# Tuning a minibinder against a Rhodococcus hydrolase

The target was an SGNH/GDSL hydrolase family protein from Rhodococcus, and the starting design was a 64-residue minibinder with three helices.

Target sequence: MLFIGDSFTEGYGAADKRTQGFVPRLAALRGWDDVRIDGIGLTGFLRPGYIEEAQNTYLQRLKRLHKSGDFAPNLIVFQGGLNDSRYGSLQLTVAVRDTLNTAKELWPGAQLLLIGPITFQTSLAPVNAAYKRGALIADVPFIDANTQPIIPQEENVRLTIEDRWHPNDAGHQLVANTLSDRINALLRETP

Starting design: METELEQLLEEMGFDEEEAEAFREVLRSLLIMYQEGKLSDSDFDEEDLKFLRALYNEDGDDLNF

Backbone model:
């Protein structure tokens, strides 16, 4: 399994990003033993990192991971949104579609899932809509974590670090618990 | 004479390959809108400009 995303997927805000972020918590809840975590802050479908030369868009990372030839995921989970807000909505929709379709070409046996921006903030609604549209075009299940927020506004101070965007430990646990339930509804997986 | 859609795509600075990718996405979005899979709330006003320009150019071919 592969999780690819931004600082949320990296586990930023948890006391130990590698063990206490939402991805390792979700893996524990679901009994997943072989999860590769590819999370890089300041990245998205369009944003390549701190500078343009960083070359760390999700598409660029997928191509490098496939070229390495060292794994074949059965599920690829994309997470993002916070770093794609400075771009045109149509441009972002195209990038989402192209990235998801490329992932299908690189690993034809993999199931795909897209998780939108994990925030109640309405300023991310255009990004959330562009993600939904790109996922629909690519025929990829989409989890709306913005208009159906995982961390609601009234719990934000308790569940985020001082920036009010990134989850703390409790926030990462809630994200993992909620995503486990929403994944069950979408994939209908049975042991 | 350029169509409205061609003018909008040119204003974005797209080359031919990028413009074709955008046309493919716009066609898909318009079909999904008509099937009820998307609604007005899924688009901002700039997106709607592109969709209307495509509809005016190719509307009859999309079986509305």
């Amino acid at each position: 399994m592969l999780f690819i995303g931004d600082s949320f997927t990296e586990g930023y805000g948890a006391a130990d990003k590698r063990t206490q972020g939402f991805v390792p918590r979700l893996a524990a809840l679901r009994g997943w033993d072989d999860v590769r975590i590819d999370g890089i802050g300041l990245t998205g479908f369009l944003r390549p990192g701190y500078i343009e030369e960083a070359q760390n868009t999700y598409l660029q990372r997928l191509k490098r991971l496939h070229k390495s030839g060292d794994f074949a995921p059965n599920l690829i989970v994309f997470q993002g949104g916070l770093n794609d807000s400075r771009y045109g909505s149509l441009q972002l929709t195209v990038a989402v579609r192209d990235t998801l379709n490329t992932a299908k070409e690189l690993w034809p046996g993999a199931q795909l899932l897209l998780i939108g921006p994990i925030t109640f903030q309405t300023s991310l609604a255009p990004v959330n809509a562009a993600y939904k549209r790109g996922a629909l075009i690519a025929d990829v299940p989409f989890i709306d974590a913005n208009t159906q927020p995982i961390i609601p506004q009234e719990e934000n101070v308790r569940l985020t670090i001082e920036d009010r965007w990134h989850p703390n430990d409790a926030g990462h646990q809630l994200v993992a618990n909620t995503l486990s339930d929403r994944i069950n509804a979408l994939l209908r997986e049975t042991p | 004479m350029e169509t409205e859609l061609e003018q909008l795509l040119e204003e974005m600075g797209f080359d031919e390959e990028e413009a074709e990718a955008f046309r493919e996405v716009l066609r898909s979005l318009l079909i999904m809108y008509q099937e009820g899979k998307l609604s007005d709330s899924d688009f901002d006003e700039e997106d709607l400009k592109f969709l209307r320009a495509l509809y005016n150019e190719d509307g009859d071919d999309l079986n509305f």

The binder's second helix lay across a helical surface of the target, bringing Phe22, Val25, Leu26, Ser28, Leu29 and Met32 against a mostly hydrophobic strip formed by the target's Leu90, Val94, Leu136 and Ile137. The binder's Glu24, Asp42 and Asp47 formed salt bridges with the target's Arg97, Lys132 and Arg133, respectively.

All structures and outcomes here are model predictions, untested by experiment. Each candidate carried changes to the binder and was compared with its parent, the best design up to that point.

## Val25→Ser and Leu29→Lys

In the second helix, Val25 had rested on the target's Val94, Arg97 and Ile137, and Leu29 on Arg133 and Ile137. The candidate was a far poorer predicted binder, could not be placed reliably on the target, and was dropped. Serine probably left a hydrophobic gap, while lysine may have been repelled by Arg133; either could have been responsible.

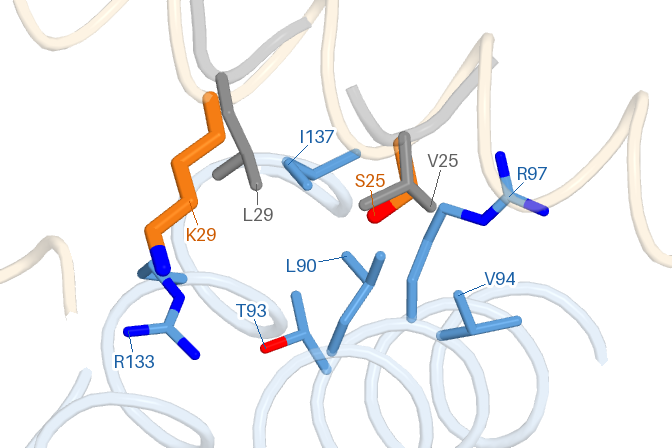
Val25→Ser and Leu29→Lys laid onto the parent's pose near the target's Val94, Arg97, Arg133 and Ile137, with old side chains gray, new ones orange and target residues blue. Throughout, dashed lines are the polar contacts of just the one model drawn; some don't hold up in repeat predictions, and the text doesn't count them.

## Ser28→Gly and Met32→Ile

Further along that helix, Ser28 had touched the target's Ile137, and Met32 both Leu136 and Ile137. The predicted effect was negative, so the parent stayed. No dependable binding arrangement emerged. Glycine is flexible, and isoleucine branches close to the backbone (β-branching), so either might have unsettled the helix.

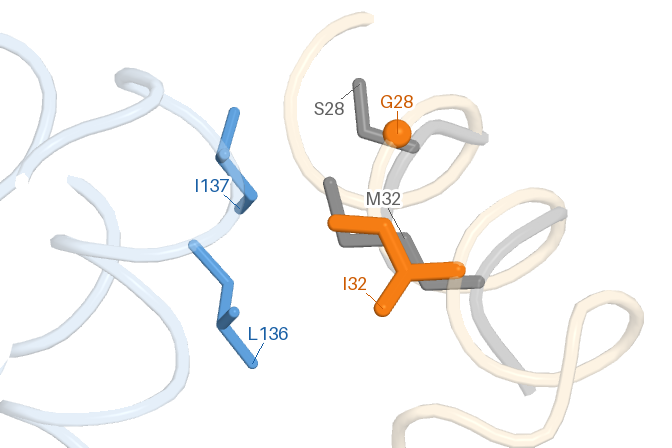
Ser28→Gly and Met32→Ile beside the target's Leu136 and Ile137.

## Leu29→Asp

Leu29 had lain against the target's Arg133 and Ile137. Predicted affinity was much higher, and this candidate became the parent.

Asp29 formed a salt bridge with Arg133. Elsewhere, the binder's Ala21 reached Val94 and its Leu38 reached Lys132, while Asp42 lost a backbone hydrogen bond to Arg133. Charge pairing was the likely benefit, which also fits the earlier result with lysine here. A position occupied by a hydrophobic residue can be better served by a charged one when an opposite charge is within reach.

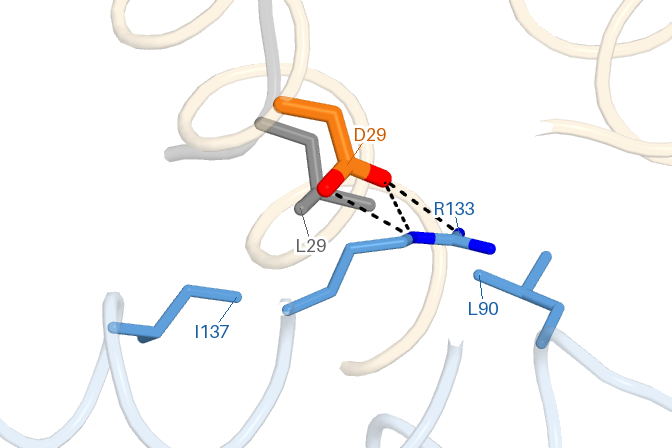
Leu29→Asp among the target's Leu90, Arg133 and Ile137.

## Phe22→Leu and Leu26→Ile

Phe22 had covered the target's Leu90, Gln91 and Val94, with Leu26, one helical turn away, also on Leu90. This pair gave a poorer predicted binder and was discarded.

Leu22 kept Leu90 and Gln91 but lost Val94, Ile26 still met Leu90, and the binder's Phe14 picked up Gln91. The branching of isoleucine may have fitted less well at position 26, but the contacts do not settle the cause.

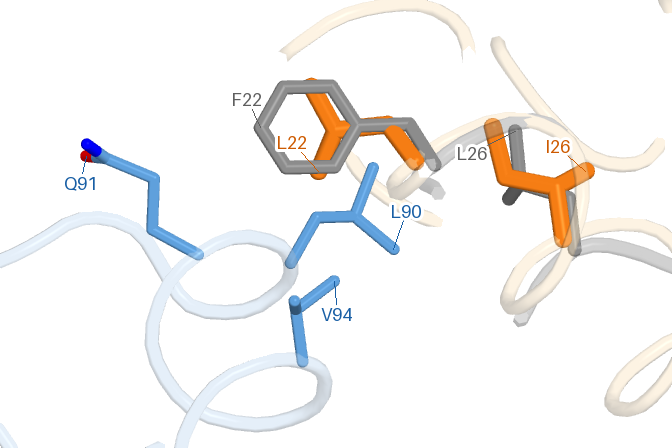
Phe22→Leu and Leu26→Ile facing the target's Leu90, Gln91 and Val94.

## Glu20→Lys and Leu54→Thr

Neither Glu20, in the second helix, nor Leu54, in the third, had held a lasting contact with the target. Predicted affinity was essentially unchanged, and the parent was retained. The replacements also stayed clear of the target, which probably explains why even a charge reversal passed unnoticed.

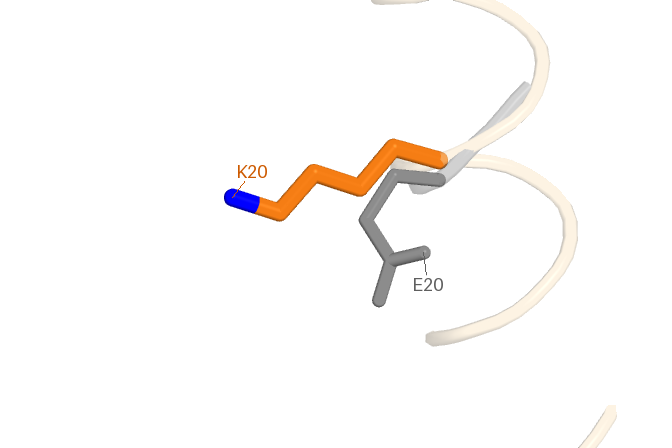
Glu20→Lys, with no target residue close enough to draw.

## Ala21→Met and Glu24→Ala

In the second helix, Ala21 had sat against the target's Val94, and Glu24 had paired with Arg97. The predicted effect was strongly negative, and both changes were rejected. The candidate's position on the target became uncertain. Alanine cannot form the salt bridge, and methionine may have crowded Val94, but their contributions could not be separated.

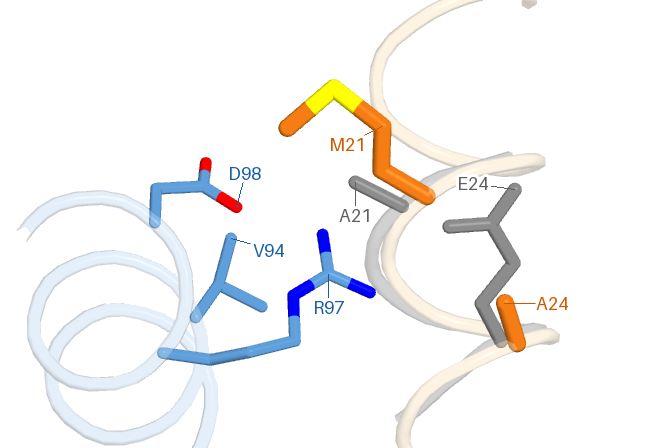
Ala21→Met and Glu24→Ala near the target's Val94, Arg97 and Asp98.

## Glu35→Gln

Glu35, at the end of the second helix, had no regular partner on the target. The predicted effect was neutral, and the change was not kept. Gln35 found no partner either, suggesting that this charge mattered little.

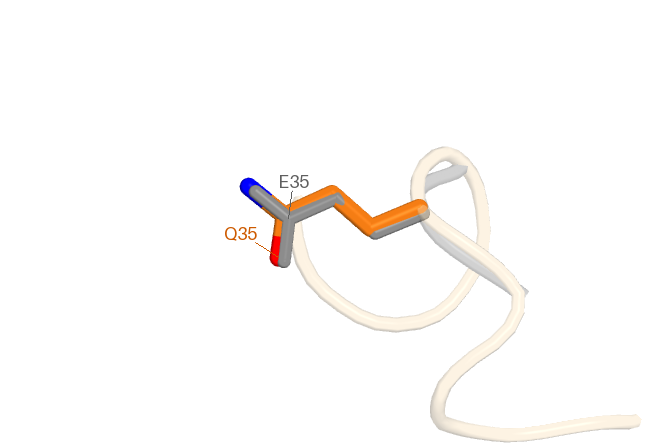
Glu35→Gln, with no target residue nearby.

## Met32→Leu and Asp47→Glu

Met32 had leaned on the target's Leu136 and Ile137, while Asp47, in the third helix, had formed a salt bridge with Arg133. The result was a better predicted binder, which took over as parent.

Leu32 preserved methionine's contacts. Glu47 kept the salt bridge and added hydrogen bonds to the target's Ser89 and the backbone of Leu90. Glutamate's extra methylene plausibly supplied the reach, while leucine, unlike the isoleucine tried earlier, suits helices well. Neither change was tested alone.

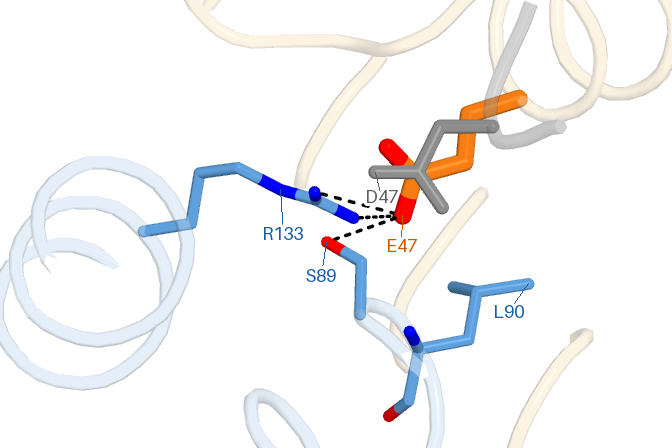
Asp47→Glu beside the target's Ser89, Leu90 and Arg133.

## Ala21→Tyr and Leu26→Tyr

Ala21 had faced the target's Val94, and Leu26 its Leu90. Predicted affinity was far lower, with no trustworthy placement of the binder, and the parent stood. The aromatic rings probably demanded more room than the interface offered. Both candidates that enlarged Ala21 fared badly, although each carried another change.

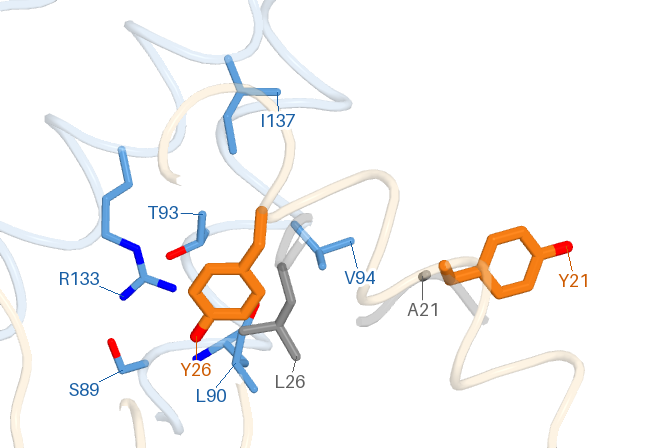
Ala21→Tyr and Leu26→Tyr laid onto the parent's pose near the target's Leu90, Thr93 and Val94.

## Phe22→Val, Glu45→Asp and Phe64→Leu

Phe22 had spanned the target's Leu90, Gln91 and Val94; Glu45, in the third helix, and the C-terminal Phe64 had no consistent contacts. The candidate was a comparable predicted binder and did not replace the parent.

Val22 touched only Leu90, Asp45 and Leu64 remained unengaged, and Glu47 lost its hydrogen bond to the Leu90 backbone. The ring at position 22 thus seemed dispensable, casting suspicion on Leu26→Ile in the earlier pairing with Phe22→Leu.

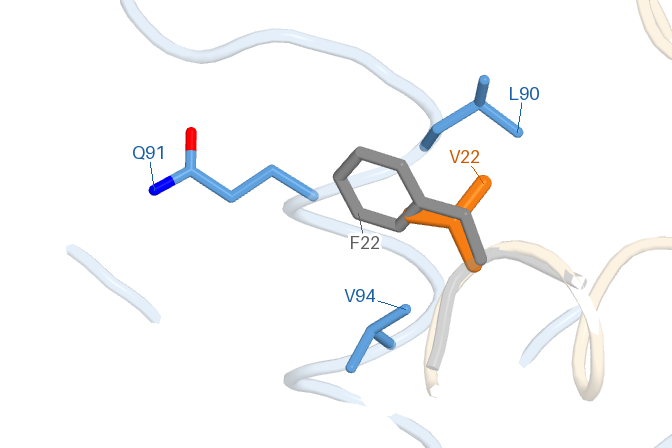
Phe22→Val opposite the target's Leu90, Gln91 and Val94.

## Gln7→Lys and Ala19→Ser

Gln7, in the first helix, and Ala19, in the second, had both lain outside the interface. Predicted affinity held level, and neither change was adopted. The new side chains likewise formed no stable contacts, so their chemistry presumably had little to act on.

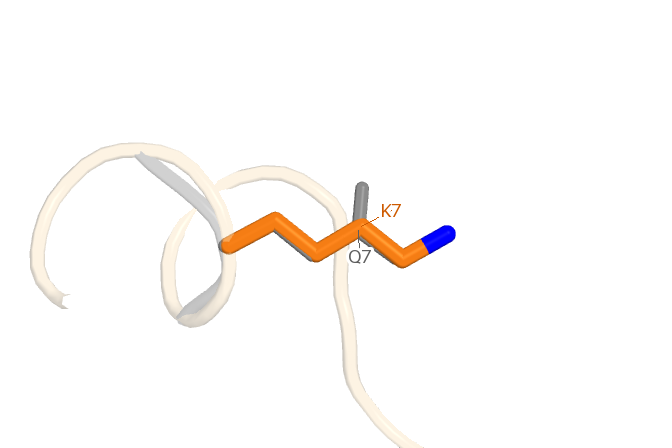
Gln7→Lys, with no target residue in range.

## Met12→Ala, Phe22→Val and Phe50→Met

Met12, in the first helix, had not engaged the target. Phe22 had touched Leu90, Gln91 and Val94, and Phe50, in the third helix, had pressed on Leu90. The predicted effect was positive, and all three changes passed into the new parent.

Val22 and Met50 both met Leu90, and the binder's Phe14 now joined them. Ala12 stayed off the target, and Glu47 lost its hydrogen bond to the Leu90 backbone. Smaller side chains may have let the binder close around Leu90. Since Val22 had already appeared in a neutral candidate, Ala12, Met50 or the combination probably mattered.

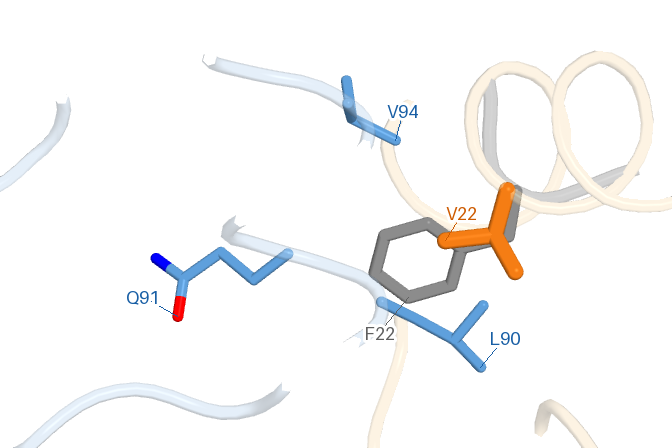
Phe22→Val alongside the target's Leu90, Gln91 and Val94.

## Asp15→Asn

Asp15, in the loop before the second helix, had made no persistent contact with the target. Removing its charge left predicted affinity about the same, and the parent remained. Asn15 was equally uninvolved, so there was apparently no interaction to gain or lose.

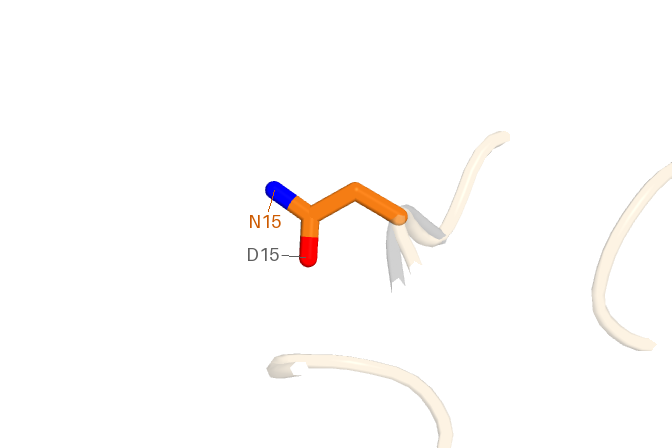
Asp15→Asn, with no target residue close by.

## Ser41→Glu and Asp61→Glu

Ser41, in the loop after the second helix, and Asp61, late in the third, had lacked target partners. The predicted effect was negligible, and the pair was set aside. Neither glutamate formed a salt bridge, suggesting that negative charge helps only where it can reach a basic residue.

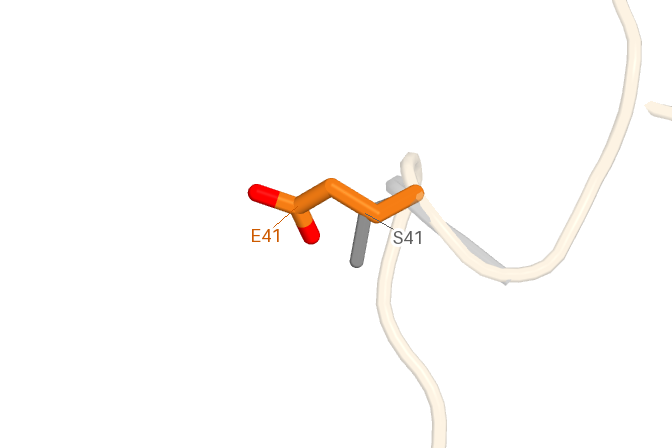
Ser41→Glu, with no target residue near enough to show.

## Glu46→Thr and Leu54→Thr

Glu46 and Leu54, both in the third helix, had taken no regular part in the interface. This candidate was neither a better nor a poorer predicted binder, so the parent continued. Neither threonine engaged the target, consistent with the earlier tolerance at position 54.

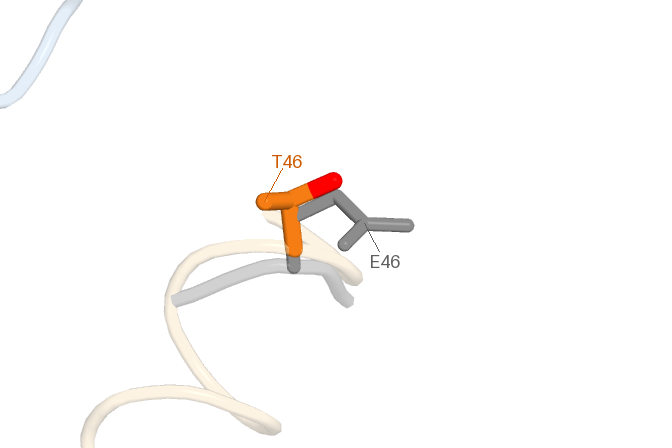
Glu46→Thr, with no target residue in its vicinity.

## Glu35→Gln, Ala53→Gln and Phe64→Leu

Glu35, the third helix's Ala53 and the terminal Phe64 had all been without lasting target contacts. Predicted affinity hardly moved, and these changes were left out. The replacements made no contacts either, the likely reason for the flat result.

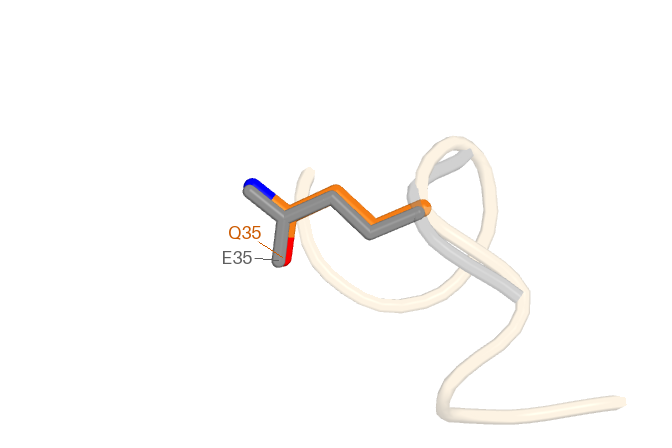
Glu35→Gln, with no target residue within drawing distance.

## The best design overall

The best design combined Met12→Ala, Phe22→Val, Leu29→Asp, Met32→Leu, Asp47→Glu and Phe50→Met. It was a far better predicted binder than the starting design, and its interface was modelled with confidence.

Final design: METELEQLLEEAGFDEEEAEAVREVLRSDLILYQEGKLSDSDFDEEELKMLRALYNEDGDDLNF

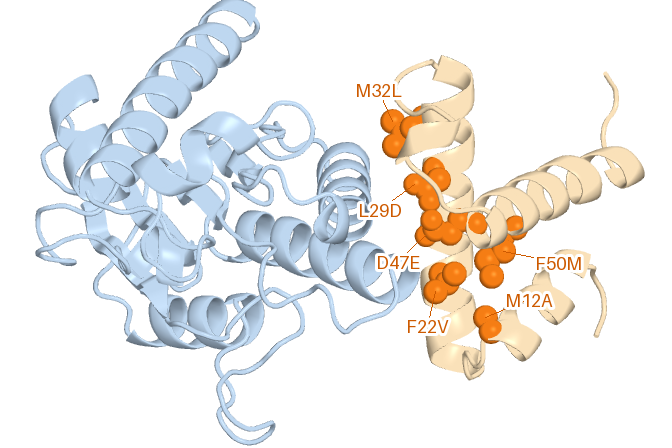
The whole final complex, with the target pale blue, the binder pale orange and side chains that differ from the start as orange spheres.

## What this target wants from a binder

The predictions favor acidic side chains placed to meet the target's basic residues: the binder's Glu24 with Arg97, Asp42 with Lys132, and both Asp29 and Glu47 with Arg133, with Glu47 also reaching Ser89. Asp29 has the clearest support, because it was the only improvement made by a single change.

They also favor closely fitted, mostly modest-sized hydrophobic side chains. The binder's Ala21 and Val25 covered Val94, Phe14, Val22, Leu26 and Met50 surrounded Leu90, and Leu32 met Leu136 and Ile137. Ser28 added contact with Ile137, while the loop residues Leu38 and Phe43 lay against Arg133.

Changes to avoid, all inferred from paired substitutions, are positive charge at position 29, bulk at 21, tyrosine or isoleucine at 26, loss of the acid at 24, serine at 25, and glycine at 28 together with isoleucine at 32. Changes confined to positions outside the interface made little predicted difference.